# A nanobody against a CheW-like domain

The target is a CheW-like domain-containing protein from Candidatus Marinimicrobia, and the sequence shown may be one domain of it.

Target: MPHHAGNFDRTNTANSKESGLVQLVCFKLSQEDFGVDIHRVQEINRRVTVTRIPQSAAFVEGVIDLRGKIVPVIDLRRRFGFPVITEQSKESRIVVVETSKMTVGMIVDEVTEVLRLPTDSIKPTPELAQSDVEHQYILGVTNFPVARDEATGKTERLLIVLDMDQVFSKEEAKTLRELSEDLKS

Starting nanobody: ELQLVESGGGLVQAGGSLTVSCAASGFTSSIKSSGWSRQAPGKERELVAAILSDGGTYYADTVKGRFTISRDNAKNTLYLQMNSLKPEDTAMYYCAAAPYYLIIDDIILYQYWGQGTQVTVSG

Computed backbone of the complex, before any changes:
């Protein structure tokens, strides 16, 4: 019989049975804070050389070889229309995620933390439609506490939770998969 | 639930050797990355060694050449062999794990932690 460490955890957890918890890997794009479900994340890497593919869409940086699997790499700053800072930060990372359509690497400016939040704290975007990111890419938004910003007095920042299944259209996903398959052949 | 339990700590003389172990139980299939950190009194926790997703290893500069990380998948056990121990190696040693592959030395990305085992180096 397997150990029921979950019984102890359930007994000690203050979570509502209705709300549950979600864990988000948090990262920055420009000045914005984003999160992706931890269960989507396959790998976090700082130093992967990306093989550039000519004539690809502007947000496609190229591909990488991850343990024998060719994975397309995209620049989410370009995908979402943020300014692209030309200097490479040593805090920049490639976050590899699995979506319903494909596995993709995402270039981000920094990976900042893993947050644990009640699932019901993530609210639909219409109440918080001040983001520059297109509504269709967003599962929801939530606020999280930060050190007080002396310029603004704010003690919270907006976290935008991405729906990775919606970031790429079926057509875009097909194109990216074909890039990966052509290089393996 | 994934659980991590360290053992093998103790008192050792400078120049000596010690092996610490971390037994994983529960949802061990969720472990994609693992490593060792340490925290000395009054200092921040630091990543000491890790097994990377490509089979490589990471070591902090302060332990390179003296410490060796290894893993026995059949036993779900992670090891840290510590040789040529110095008083500066005195710390609580913690096992860490993450549900994704890591090729970086950022301790904040390890999500599962043990309770630690004390290593004290005298002399």
């Amino acid at each position: 019989m397997p150990h029921h460490a979950g019984n102890f955890d359930r007994t000690n957890t203050a979570n509502s049975k209705e709300s549950g918890l979600v864990q988000l890997v948090c990262f920055k794009l420009s000045q914005e804070d984003f999160g992706v479900d931890i269960h989507r994340v396959q790998e976090i890497n700082r130093r992967v050389t990306v093989t550039r593919i000519p004539q690809s869409a502007a947000f496609v940086e190229g591909v990488i070889d991850l343990r024998g699997k060719i994975v397309p790499v995209i620049d989410l700053r370009r995908r979402f229309g943020f300014p692209v800072i030309t200097e490479q930060s040593k805090e920049s990372r490639i976050v590899v995620v699995e979506t319903s359509k494909m596995t993709v690497g995402m270039i981000v400016d920094e990976v900042t933390e893993v947050l644990r939040l009640p699932t019901d704290s993530i609210k639909p975007t219409p109440e918080l439609a001040q983001s520059d990111v297109e509504h269709q890419y967003i599962l929801g938004v939530t606020n999280f506490p930060v050190a007080r910003d002396e310029a603004t007095g704010k003690t919270e920042r907006l976290l935008i939770v991405l729906d990775m299944d919606q970031v790429f259209s079926k057509e875009e996903a097909k194109t990216l998969r074909e890039l990966s398959e052509d290089l393996k052949s | 639930e994934l659980q991590l339990v360290e053992s093998g700590g103790g008192l050792v003389q400078a120049g000596g050797s010690l092996t610490v172990s971390c037994a994983a139980s529960g949802f061990t299939s969720s472990i994609k990355s693992s490593g060792w950190s340490r925290q000395a009194p009054g200092k921040e926790r630091e990543l000491v060694a890790a097994i990377l997703s490509d089979g490589g290893t990471y070591y902090a500069d302060t332990v390179k050449g003296r410490f060796t990380i290894s893993r026995d998948n059949a036993k779900n056990t992670l090891y840290l062999q510590m040789n040529s121990l110095k008083p500066e190696d005195t710390a609580m040693y913690y096992c860490a794990a993450a549900p994704y592959y890591l090729i970086i030395d950022d301790i904040i990305l390890y999500q599962y932690w043990g309770q630690g085992t004390q290593v004290t180096v005298s002399g």

The target's site consists mostly of β-strands, including Q42 to R46 and V111 to V114, along with I38 in a helix and R67 in a loop. The nanobody engages it through CDR3, whose backbone hydrogen-bonds to that of target Q42 and I44. Numbering is sequential along each chain and follows no antibody scheme.

All structures and effects come from comparing computed models, not from measurement. Each variant is made from and compared with the baseline, the best design so far.

## L102W + I104V

This variant scores far below the starting design. Binder L102 originally rests against target I44, and I104 against I44, N45, R46 and R93. The variant cannot be placed reliably, so crowding by tryptophan is only a possible explanation.

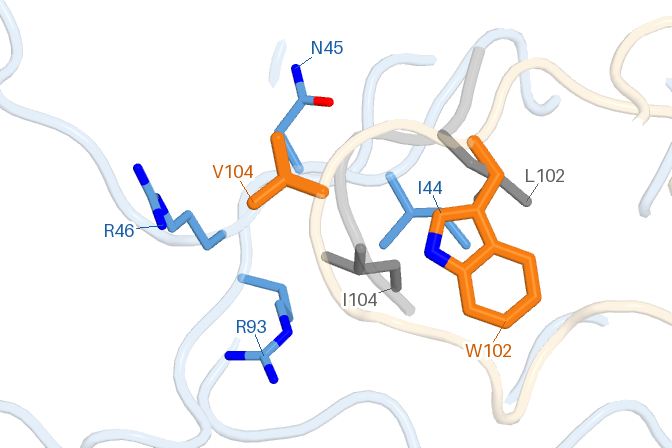
L102W and I104V, with old side chains gray and new ones orange, beside target I44, N45, R46 and R93 in blue. Here and below, any dashes link polar atoms that lie close in one sampled model; some don't hold up in repeat predictions, and the text doesn't count them.

## I103M + I108L

The pair is predicted to be neutral and is not kept. Methionine preserves the backbone bond to target I44 and the contact with N45, while L108 loses isoleucine's contact with target E113. Backbone pairing plausibly tolerates a different side chain.

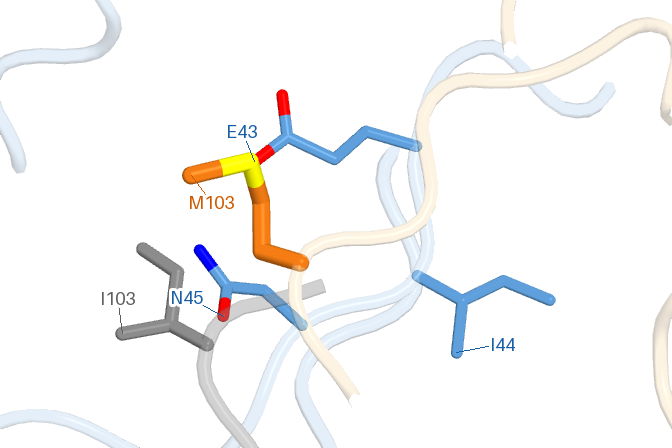
I103M beside target E43, I44 and N45.

## Y100H + I104N

Predicted affinity falls sharply. Binder Y100 lies against target V25, I38, V41, Q42 and I44, a largely hydrophobic patch, and I104 also reaches I44. Both replacements offer less nonpolar surface, but without a dependable model their roles remain uncertain.

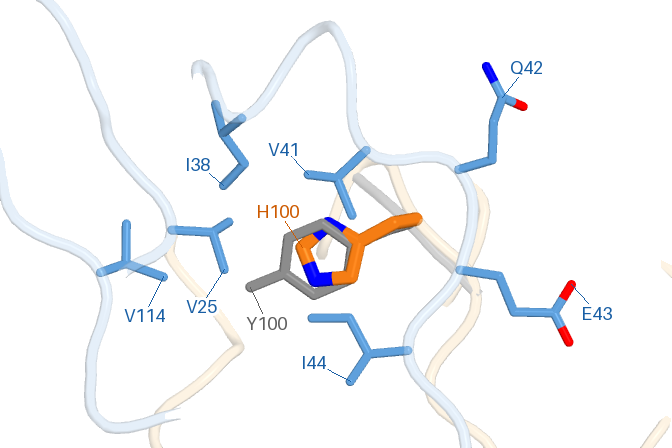
Y100H with target V25, I38, V41 and I44.

## L102Y + I103L + D105Q

Computed binding goes down steeply. In the baseline, L102 and I103 lie along target I44 and N45, and D105 forms a salt bridge with target R46. Glutamine lacks the charge for that bridge, but no trustworthy arrangement emerges to show which mutation matters.

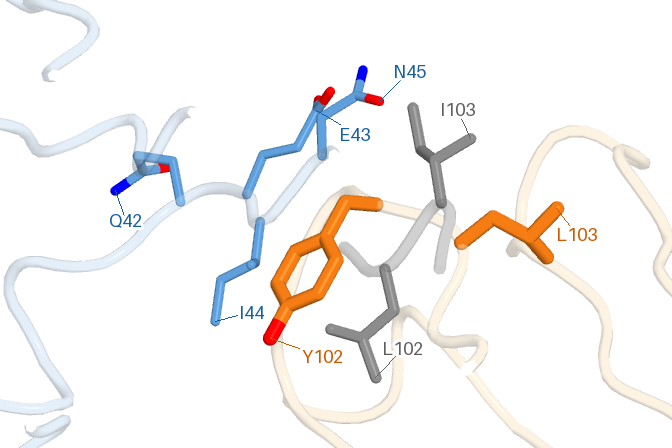
L102Y and I103L laid onto the baseline pose, with target Q42 to N45.

## Y100P + D105N + L109D

This variant is predicted to bind much more weakly, and its position is unresolved. It removes the aromatic ring from the hydrophobic patch, neutralizes the partner of target R46, and puts a charge where leucine meets target I44 and V111. Any of these could contribute.

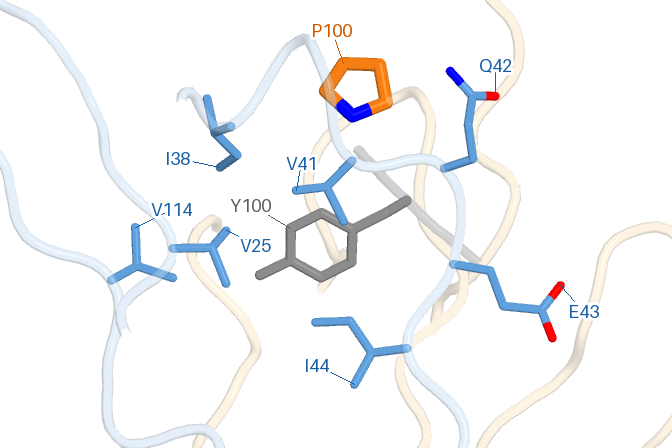
Y100P superposed on the baseline pose, near target V25, I38, V41 and I44.

## Y101D

Predicted affinity rises, and this variant becomes the baseline. Aspartate keeps the backbone bonds to target Q42 and I44 and turns tyrosine's contact with target R67 into a salt bridge, though it sits near the like-charged E43. The nanobody shifts, so that its K32 hydrogen-bonds to Q42 and its D54 meets R67. Together these gains appear to outweigh the repulsion.

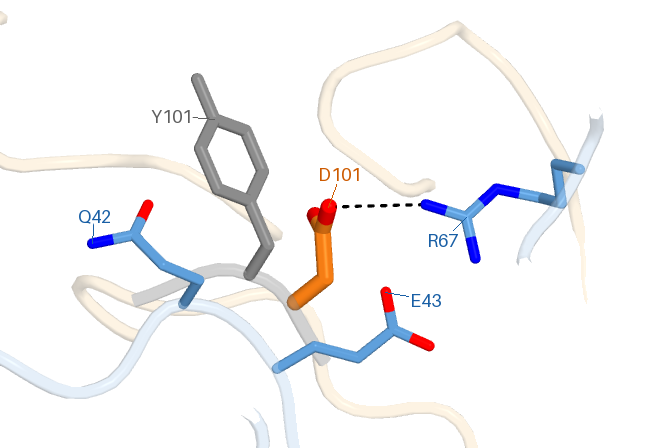
Y101D with target Q42, E43 and R67, the old binder laid onto the new pose.

## I104M + D106Y

The pair scores below the baseline. Where isoleucine contacts target N45, R46 and R93, methionine only grazes R46. Binder position 106, previously without a steady partner, now lies against R93 and hydrogen-bonds to it as the nanobody moves. That gain may not repay the lost packing.

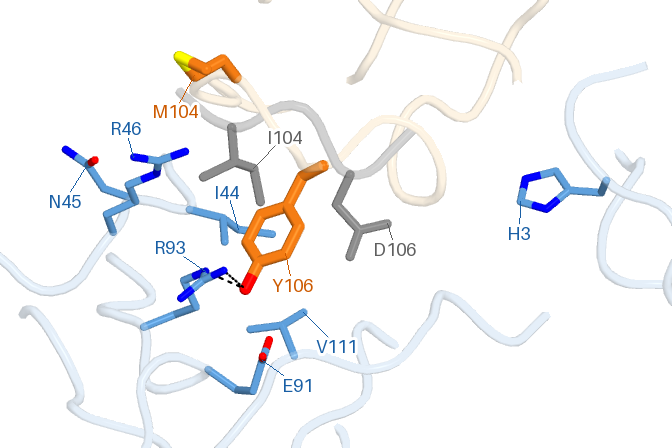
I104M and D106Y near target N45, R46 and R93.

## L109R

This mutation is predicted to be strongly deleterious. Leucine sits against target I44, V111 and E113, whereas arginine yields no reliable complex. Although E113 offers an opposite charge, a long charged side chain probably suits the two hydrophobic neighbours poorly.

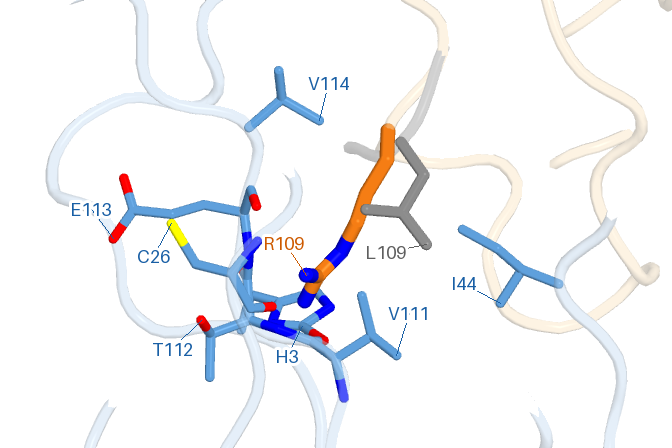
L109R laid onto the baseline pose, with target I44, V111 and E113.

## I104T + Q111A

Computed binding goes up, and both mutations are carried forward. Threonine retains contact with target N45 and R46 but not R93. Alanine only brushes target Q23, I38 and V114, the last two of which glutamine contacts more fully. The nanobody resettles, and its Y100 regains contact with target V25. Smaller side chains may allow better seating, though neither can be credited alone.

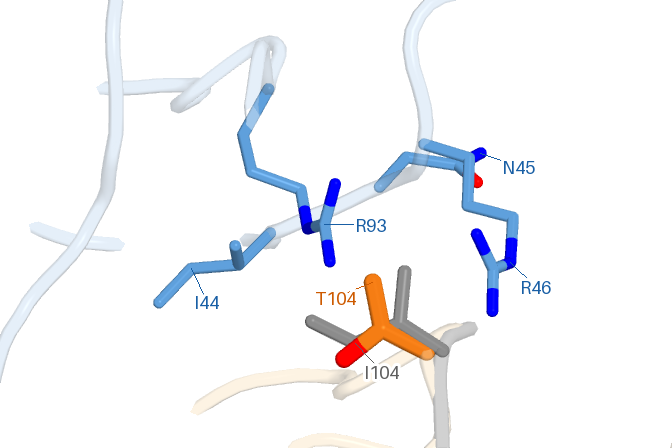
I104T beside target I44, N45, R46 and R93.

## D101R + L109F

The variant is predicted to bind more weakly. R101 keeps the backbone bonds but reverses the electrostatics, pairing with target E43 while approaching the like-charged R67. F109 holds target I44 and V111 but loses E113. Binder K32 also loses its hydrogen bond to Q42, and binder D54 its salt bridge to R67, so the new ion pair may cost more than it returns.

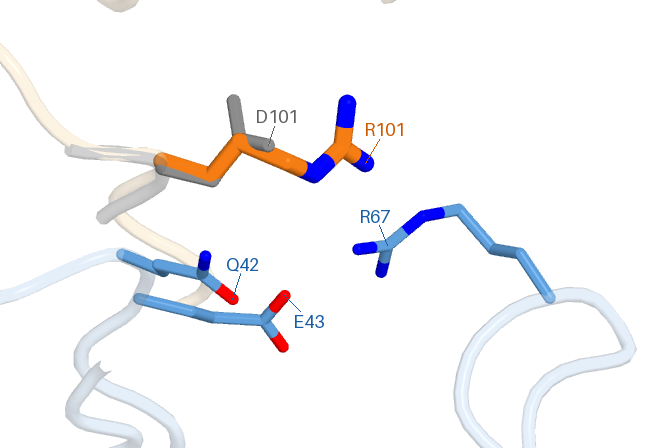
D101R with target Q42, E43 and R67.

## S33T + D101Y + I108P

This combination scores above the baseline and replaces it. Where I108 skims target T112 to V114, proline lies against E113 and gains a backbone hydrogen bond with V114. Binder D106 and A111 pick up contacts with target V111 and V114, respectively. Y101 keeps the backbone bonds but gives up the R67 salt bridge, binder K32 releases Q42, and position 33 has no steady contact before or after.

Since aspartate alone outscores tyrosine in the earlier setting, closer pairing with the V114 strand is a plausible source of the gain, but no variant isolates it.

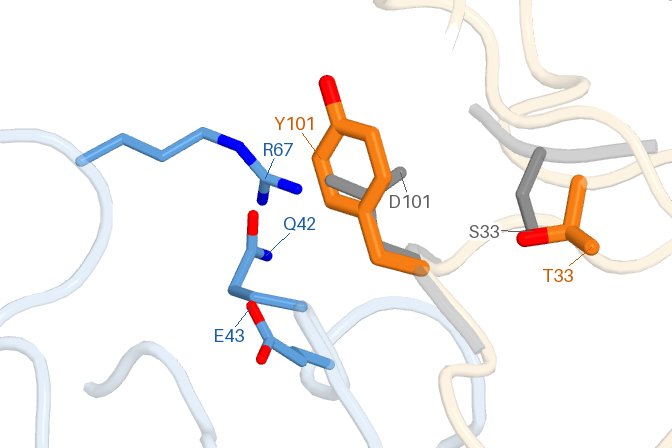
D101Y and S33T, shown with target Q42, E43 and R67.

## Y100F

Predicted affinity is essentially unchanged, so tyrosine stays. Despite a shift in pose, phenylalanine touches the same target residues: V25, I38, V41, Q42 and I44. The ring seems to matter more than its hydroxyl.

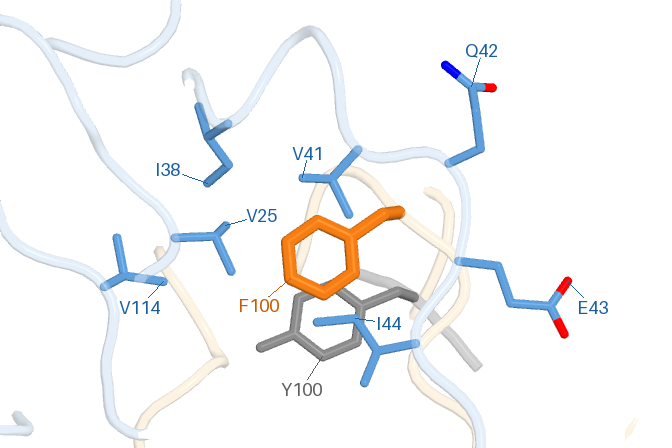
Y100F among target V25, I38, V41 and I44.

## L109V

This variant scores level with the baseline, which keeps leucine. Valine still reaches target I44, V111 and E113, suggesting that a shorter aliphatic side chain suffices.

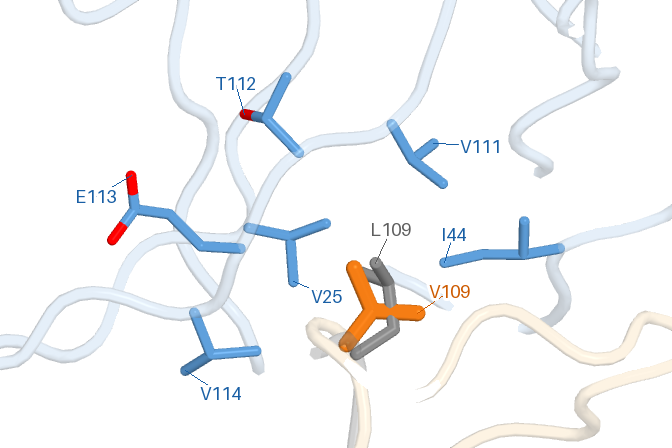
L109V beside target I44, V111 and E113.

## I103L

The mutation is predicted to be neutral and is not adopted. Both isomers contact target E43 and N45 and make the backbone bond to I44, so the position of the branch appears unimportant.

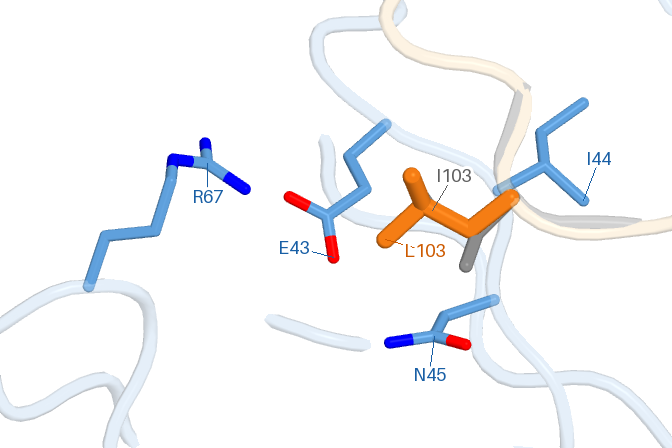
I103L with target E43, I44 and N45, the old binder laid onto the new pose.

## Y100R

Computed binding drops steeply. Of tyrosine's partners in the hydrophobic patch, arginine retains only target I38, hydrogen-bonding to its backbone. Binder P99, I103 and T104 lose packing against I38, E43 and R46, respectively. New polar links from binder residues 103 to 105 to target R46 and R93 apparently cannot replace the nonpolar contact.

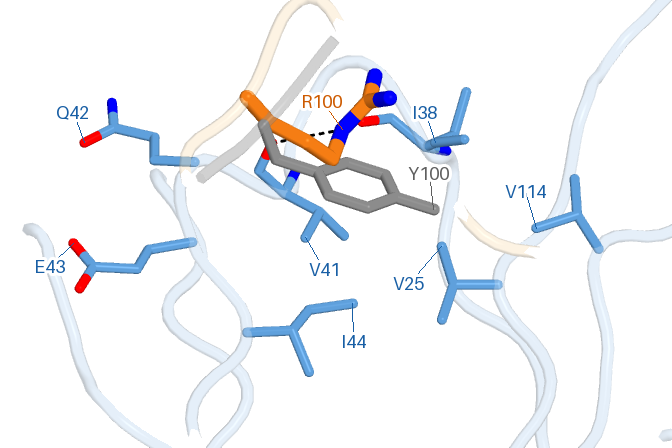
Y100R with target V25, I38, V41 and I44.

## L52D + T104H + Y112E

Predicted affinity falls, and the baseline stands. D52 turns a glancing contact with target R67 into a salt bridge. E112 keeps a hydrogen bond to target Q23 but trades tyrosine's packing there for a bridge to R116. Histidine loses threonine's contacts with target N45, R46 and R93, and binder I103, D106 and A111 also shed contacts. The lost packing plausibly outweighs the added ion pairs.

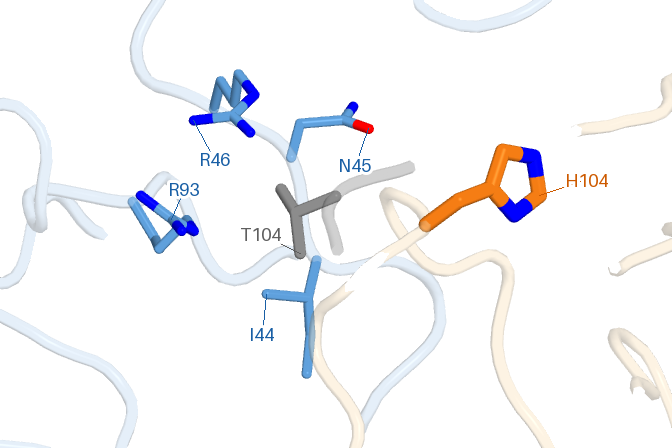
T104H near target N45, R46 and R93.

## The resulting design

The best design overall carries S33T + I104T + I108P + Q111A, with position 101 back at tyrosine. It scores far above the start.

Final nanobody: ELQLVESGGGLVQAGGSLTVSCAASGFTSSIKTSGWSRQAPGKERELVAAILSDGGTYYADTVKGRFTISRDNAKNTLYLQMNSLKPEDTAMYYCAAAPYYLITDDIPLYAYWGQGTQVTVSG

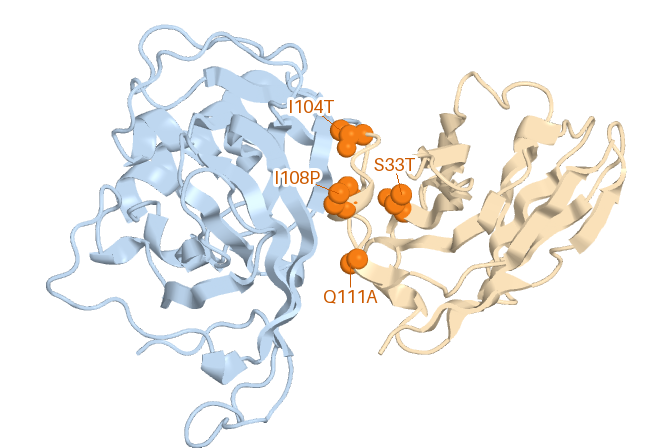
The whole final complex, with the target pale blue, the binder pale orange and side chains that differ from the start as orange spheres.

## What the target favors

The predictions favor a CDR3 that pairs its backbone with two target strands: binder positions 101 and 103 with Q42 and I44, and position 108, a proline in the best design, with V114. Position 103 accepts isoleucine, leucine and apparently methionine. Position 101 accommodates tyrosine, or an aspartate that pairs with target R67.

Hydrophobic side chains appear to anchor this arrangement. The models prefer tyrosine or phenylalanine at binder position 100, against target V25, I38, V41 and I44, and leucine or valine at 109, against I44 and V111. Leucine at 102 also covers I44, and both variants with an aromatic residue there score far lower, though each carries other mutations. At 104, threonine or isoleucine maintains contacts that methionine and histidine largely lose, and alanine suffices at 111. Around this core, binder D54, D106 and Y112 make polar links to target R67, R93 and Q23, respectively.

The clearest thing to avoid is arginine, and probably any charge, at binder position 100 or 109. Extra salt bridges are not expected to improve binding when they come at the expense of close packing.